User: The target is a DUF4404 family protein: MALENLQDASETLEQAAADAEDDEIRERITTQAEQLGKLAERERGPDHGRLARHMHALQDLVDDTDGDLAAQIDDALASVRAYRETVSGV

The starting antibody Fv, numbered sequentially along each chain, is: VH: QVQLQQSGPRLVRPSQTLSLTCAISGDSIGSSFEFWSWIRQSPSRGLEWLGRTLYRDEVYNYYAVSVKSRITVNPDTSRNQFTLQLNSVTPEDTALYYCARDDGDDGGSYYFAYWGQGTLVTVSS VL: QSALTQPASVSGSPGQSITISCTGTSSDIGAQNFVSWYQQHPDKAPKVLLYDVSKRLSGVSSRFSGSKSGNTASLTISGLQAEDQADYHCSSEASVGVYVFGGGTKLTVL

Expert: Every structure and effect here is a computed prediction, with no laboratory measurement behind it.

User: What does heavy-chain G104D/D106G do in the first round?

Expert: It is predicted to boost binding and becomes the reference. Heavy-chain Gly104 only grazes target Arg50 and Arg53, whereas aspartate forms salt bridges with both. Heavy-chain position 106 gives up its links to target Gln35 and Arg53 for a backbone hydrogen bond to His54. The new charge pairing may outweigh that loss.

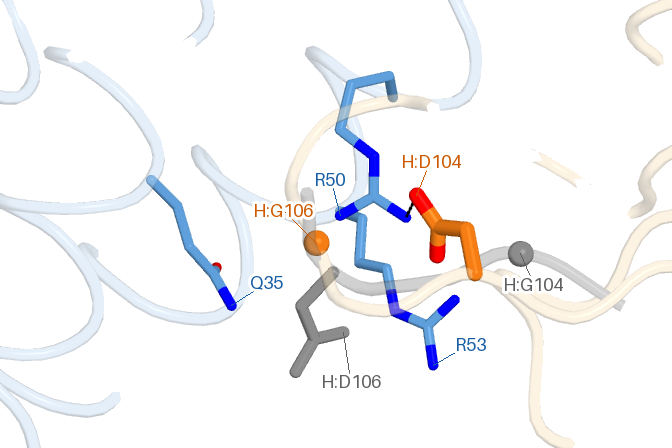
Heavy-chain G104D/D106G near target Gln35, Arg50 and Arg53, with old side chains gray, new ones orange and target residues blue. Throughout, dashed lines are the polar contacts of just the one model drawn; the discussion ignores those that don't recur across predictions.

User: What about heavy-chain F35W/V59R with light-chain Q32D/S95G?

Expert: This comes out ahead in the prediction and is carried forward. Heavy-chain Trp35 keeps the contact with target Gly49 and adds a hydrogen bond to Asp47, which phenylalanine's ring cannot donate. Light-chain Gln32 has no stable partner in the reference, but Asp32 hydrogen-bonds to the target backbone at Glu43 and Arg44. The other two positions make little or no contact, though no substitution can be credited alone.

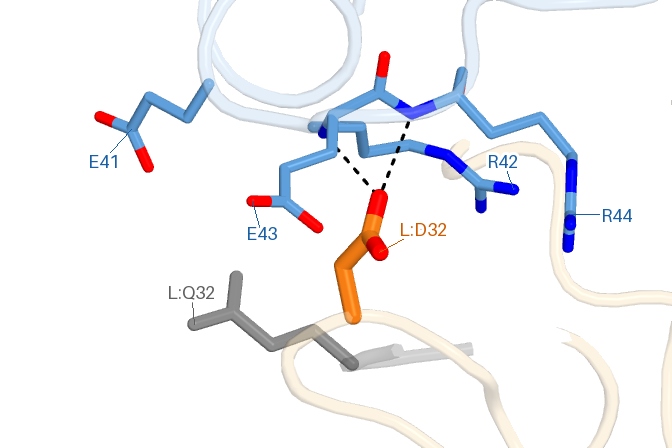
Light-chain Q32D beside target Arg42, Glu43 and Arg44.

User: And light-chain G97L?

Expert: It is expected to hurt greatly, so the reference stands. Leucine presses against target Asp47, which glycine merely skims. Meanwhile light-chain Val96 loses target Arg44 and Asp47, and light-chain Glu93 loses its Arg44 salt bridge. The added bulk probably displaces its neighbors.

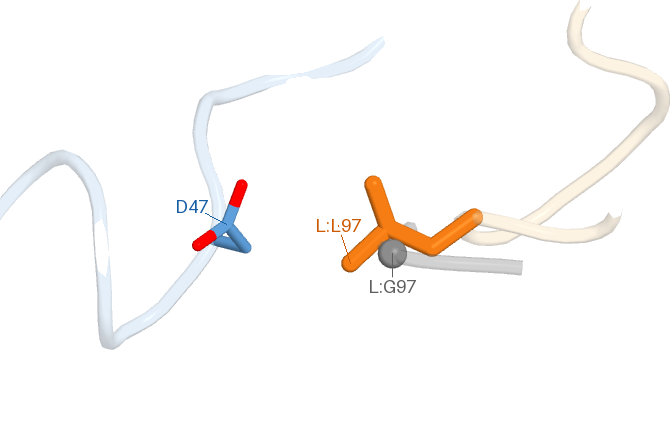
Light-chain G97L beside target Asp47.

User: How does heavy-chain D104W fare?

Expert: It comes out behind in the prediction and is dropped. Tryptophan lies against target Arg50 and Arg53 but cannot replace aspartate's salt bridge to Arg50. This basic patch seems to prefer negative charge to a large ring.

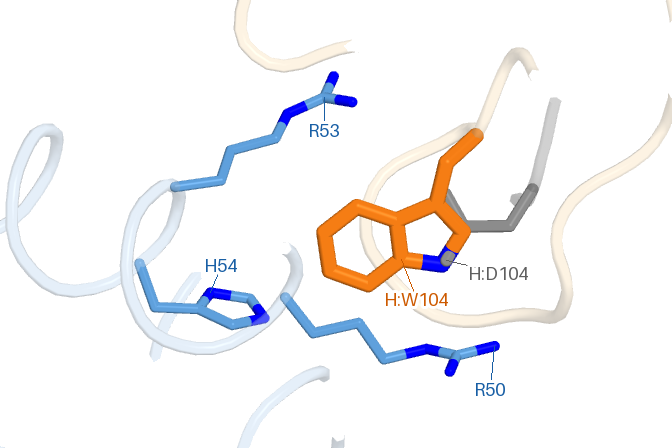
Heavy-chain D104W with target Arg50, Arg53 and His54.

User: What happens with heavy-chain G107Y/Y110S and light-chain E93R/G95Q?

Expert: The design is less likely to bind, by the model, and is set aside. It docks differently, with heavy-chain Tyr107 spreading over target Leu39 and the following loop, where glycine hardly reaches. However, heavy-chain Tyr110's hydrogen bond to target Asp47 and light-chain Glu93's salt bridge to target Arg44 both vanish. The new contacts apparently do not compensate.

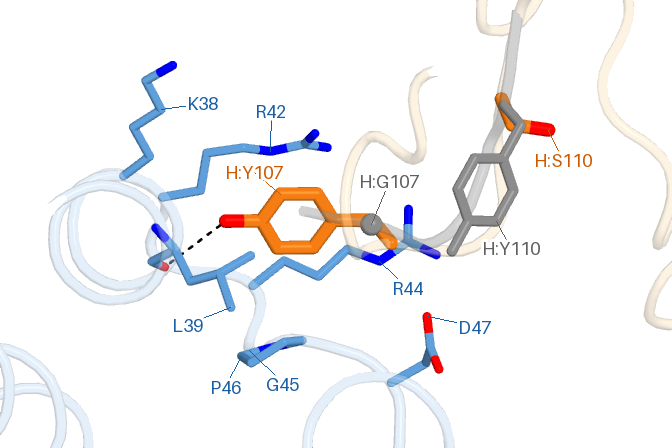
Heavy-chain G107Y/Y110S near target Leu39, Arg42, Arg44 and Asp47, with the old binder overlaid on the new pose.

User: And heavy-chain G30E/G106D with light-chain A31I/V96E?

Expert: This is predicted to diminish binding sharply and is not kept. Light-chain Val96 rests against target Arg44 and Asp47, but glutamate leaves both, perhaps repelled by Asp47. Light-chain Ile31 gains contact with target Glu43, heavy-chain Asp106 makes a backbone hydrogen bond to target Lys38, and heavy-chain Glu30 has no partner. Losing valine is a plausible but unisolated cause.

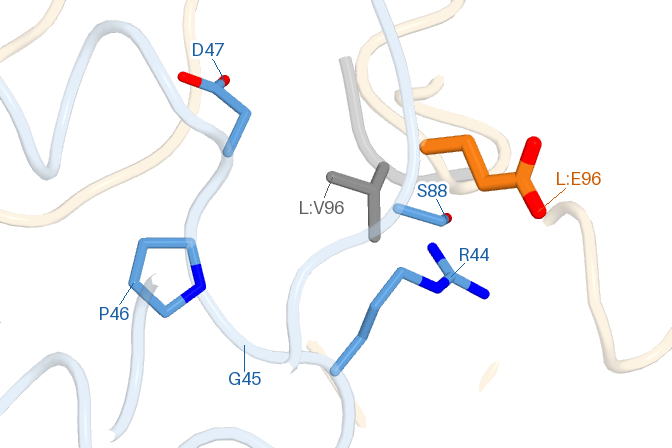
Light-chain V96E with target Arg44, Asp47 and Ser88.

User: What does heavy-chain F33D do?

Expert: It is expected to hurt, so phenylalanine stays. The ring covers Ala52, Arg53 and His56 on a target helix, while aspartate reaches only Arg53. Even beside an arginine, coverage seems to matter more here than charge.

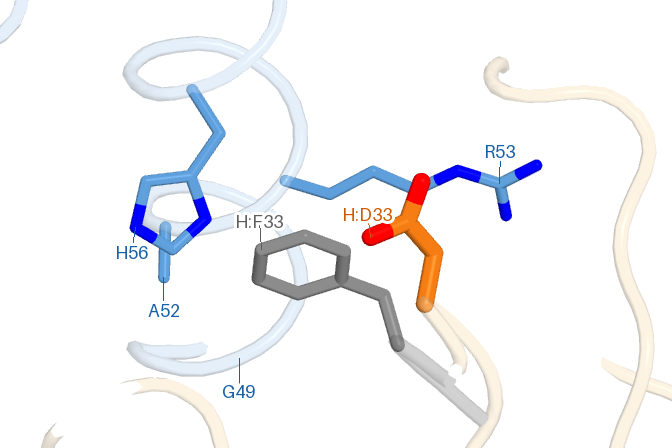
Heavy-chain F33D against target Ala52, Arg53 and His56.

User: How about heavy-chain R56Y/Y110S with light-chain E93Q/V96Y?

Expert: It comes out far behind in the prediction and is discarded. In the reference, heavy-chain Tyr110 and light-chain Glu93 and Val96 together hold target Arg44 and Asp47. Replacing all three may undo that grip, but the variant cannot be placed reliably, so its contacts offer no explanation.

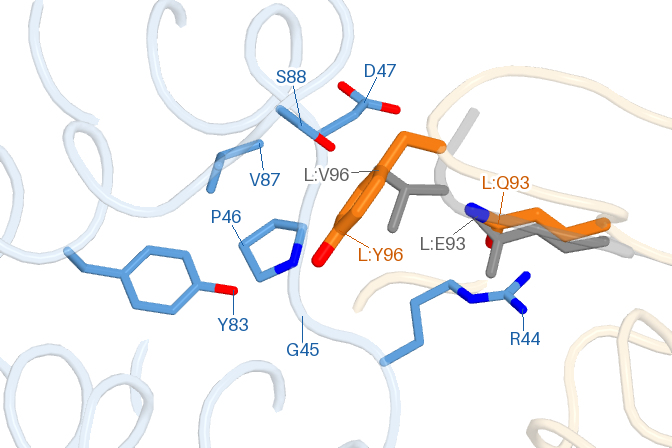
Light-chain E93Q/V96Y with target Arg44, Asp47 and Tyr83.

User: What about heavy-chain G106D alone?

Expert: This design is more likely to bind, by the model, and becomes the reference. The restored aspartate hydrogen-bonds to target Gln35, which glycine only brushes, and the heavy-chain Gly108 backbone gains bonds to target Arg42 and Arg50, although two salt bridges elsewhere lapse. This suggests that G104D drives the first round's gain, and that G106D is not the problem in round six.

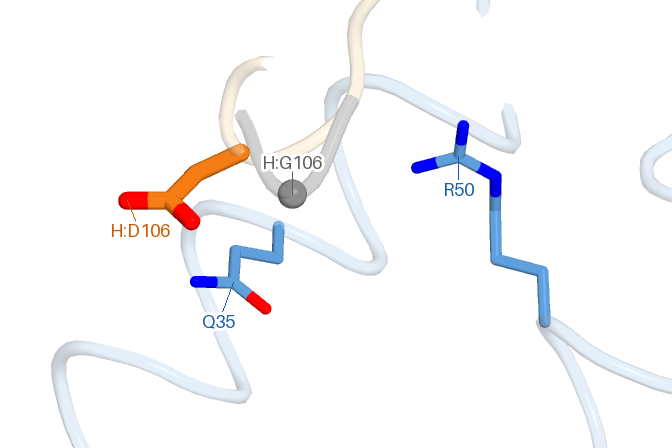
Heavy-chain G106D near target Gln35 and Arg50.

User: And heavy-chain Y110S with light-chain F34Y?

Expert: The pair is expected to hurt badly, leaving the reference unchanged. Light-chain Tyr34 stays against target Arg42 and adds a hydrogen bond to the Arg44 backbone. Heavy-chain Ser110, however, loses tyrosine's contacts with target Asp47 and Arg50, probably because it is too short.

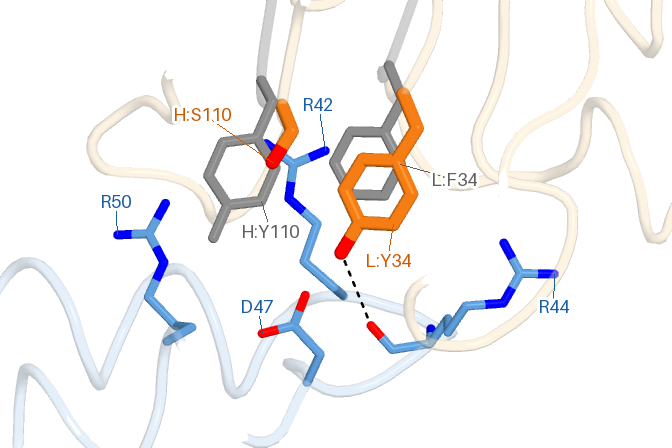
Heavy-chain Y110S and light-chain F34Y among target Arg42, Arg44, Asp47 and Arg50.

User: How about heavy-chain E58G with light-chain E93Q?

Expert: This comes out behind in the prediction and is not kept. Light-chain residue 93 loses its backbone hydrogen bond to target Arg44, and heavy-chain residue 58 loses its faint contact with target Arg84, though heavy-chain Asp57 gains a salt bridge there. Removing acids near these arginines may be the cost, but neither substitution is tested alone.

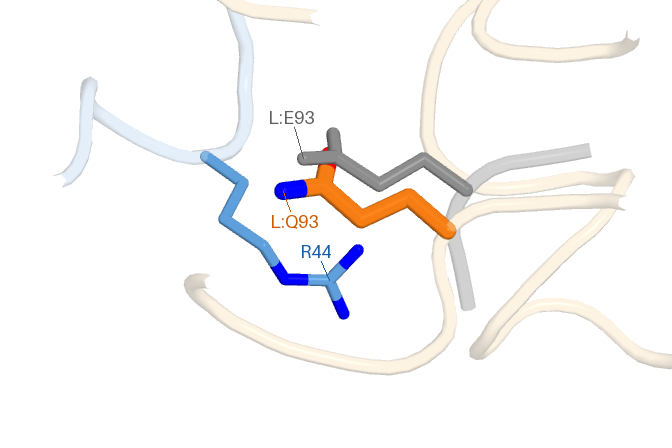
Light-chain E93Q beside target Arg44.

User: What does heavy-chain Y110E do?

Expert: It is predicted to diminish binding greatly, so tyrosine remains. A ring that leans on target Arg50 and hydrogen-bonds to Asp47 gives way to a negative charge beside that aspartate. Repulsion and lost packing probably both contribute.

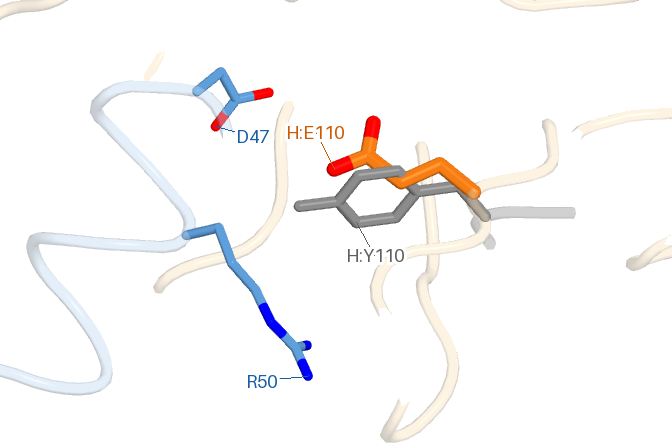
Heavy-chain Y110E beside target Asp47 and Arg50.

User: How does heavy-chain D57E/Y111W fare?

Expert: It is expected to help and becomes the reference. Direct contacts do not explain why: before and after, heavy-chain residue 57 only skims target His56, and residue 111 has no lasting target partner. The effect may be indirect, since heavy-chain Phe33, Trp35 and Asp105 gain hydrogen bonds to the target while Gly108 and Tyr110 each lose one.

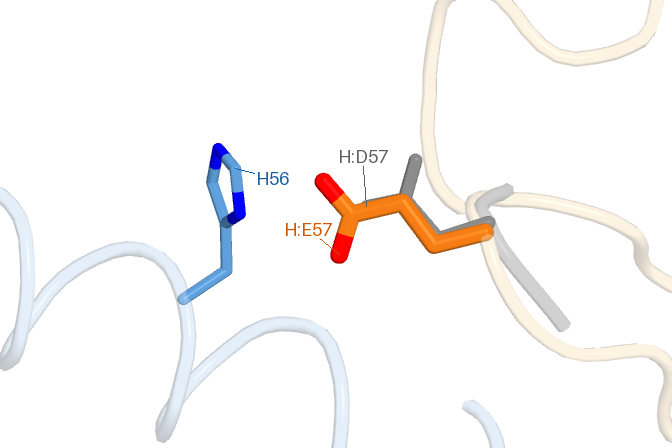
Heavy-chain D57E near target His56.

User: What about heavy-chain F33Y/Y60M/D106K with light-chain A31L?

Expert: The design is much less likely to bind, by the model, and is dropped. Heavy-chain Lys106 forfeits aspartate's salt bridge to target Lys38 and brings positive charge near Arg53. Heavy-chain Met60 keeps target His48 but loses tyrosine's hold on Ala52 and Arg84. Either could be costly, whereas heavy-chain Tyr33 preserves the old contacts and light-chain Leu31 settles against target Glu43.

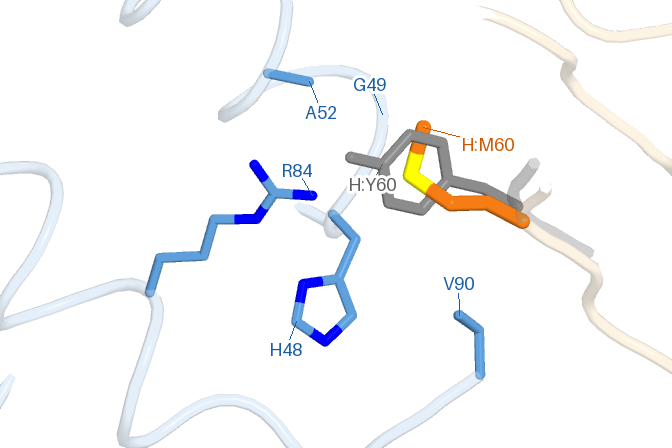
Heavy-chain Y60M with target His48, Ala52 and Arg84.

User: And heavy-chain F33D with light-chain V96W?

Expert: This comes out far behind in the prediction, and neither substitution is kept. Heavy-chain Asp33 again loses target Ala52 and His56. Light-chain Trp96 trades valine's fit against target Arg44 and Asp47 for glancing contacts, suggesting it is too large.

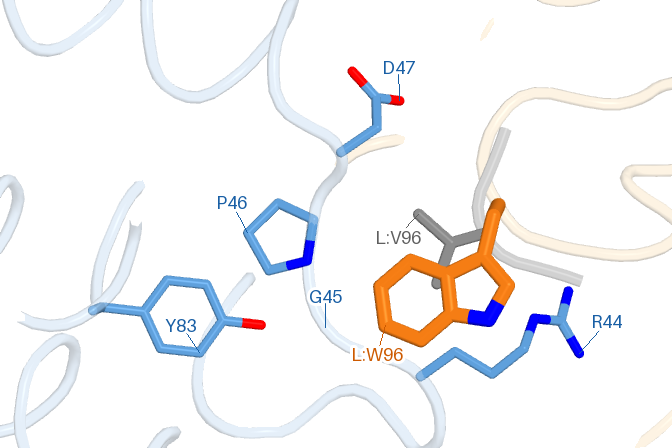
Light-chain V96W near target Arg44, Asp47 and Tyr83.

User: What happens with heavy-chain D106R and light-chain D32T?

Expert: They are predicted to diminish binding steeply, so the reference holds. Heavy-chain Arg106 loses aspartate's bonds to target Gln35 and Lys38 and, like lysine, may be repelled by Arg53. Light-chain Thr32 also lets go of the target backbone at Glu43 and Arg44, so the cost may be shared.

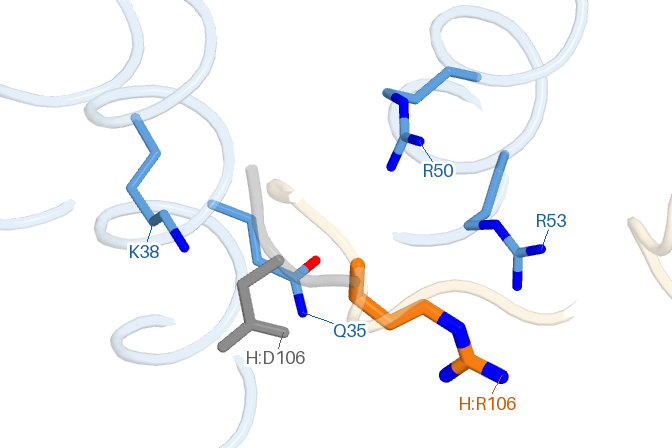
Heavy-chain D106R among target Gln35, Lys38, Arg50 and Arg53.

User: Which design is best overall?

Expert: The one from round thirteen, far ahead of the start in the prediction. It carries heavy-chain F35W/D57E/V59R/G104D/Y111W and light-chain Q32D/S95G: VH: QVQLQQSGPRLVRPSQTLSLTCAISGDSIGSSFEWWSWIRQSPSRGLEWLGRTLYREERYNYYAVSVKSRITVNPDTSRNQFTLQLNSVTPEDTALYYCARDDDDDGGSYWFAYWGQGTLVTVSS VL: QSALTQPASVSGSPGQSITISCTGTSSDIGADNFVSWYQQHPDKAPKVLLYDVSKRLSGVSSRFSGSKSGNTASLTISGLQAEDQADYHCSSEAGVGVYVFGGGTKLTVL

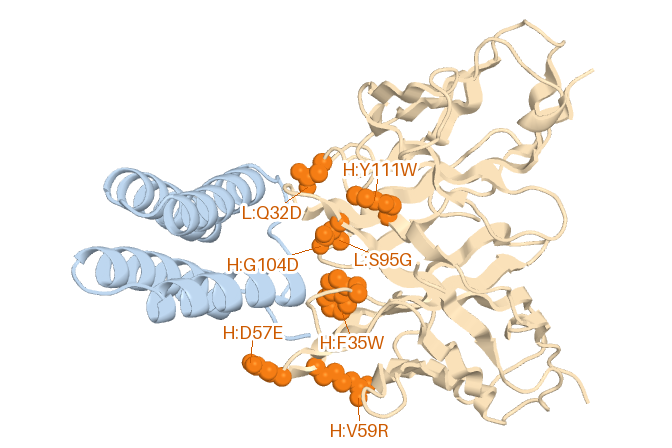
The final complex, with the target pale blue, the binder pale orange and side chains that differ from the start as orange spheres.

User: What does this target want from a binder?

Expert: The predictions favor acidic side chains facing its basic patches: heavy-chain Asp104 at target Arg50 and Arg53, heavy-chain Asp106 at target Lys38 and Gln35, and light-chain Glu93 at target Arg42 and Arg44. They also favor heavy-chain aromatics, with Phe33, Trp35 and Tyr60 along the target stretch from Asp47 to His56, and tyrosine retained at heavy-chain 110. Against the target's Arg42 to Asp47 loop, they prefer compact light-chain Asp32, Val96 and Gly97.

Single substitutions support heavy-chain positions 33, 104, 106 and 110 and light-chain 97; the rest is inferred from combinations. The predictions discourage positive charge at heavy-chain 106, bulk at light-chain 96 or 97, and acids replacing heavy-chain Phe33, heavy-chain Tyr110 or light-chain Val96, however basic the surrounding surface looks.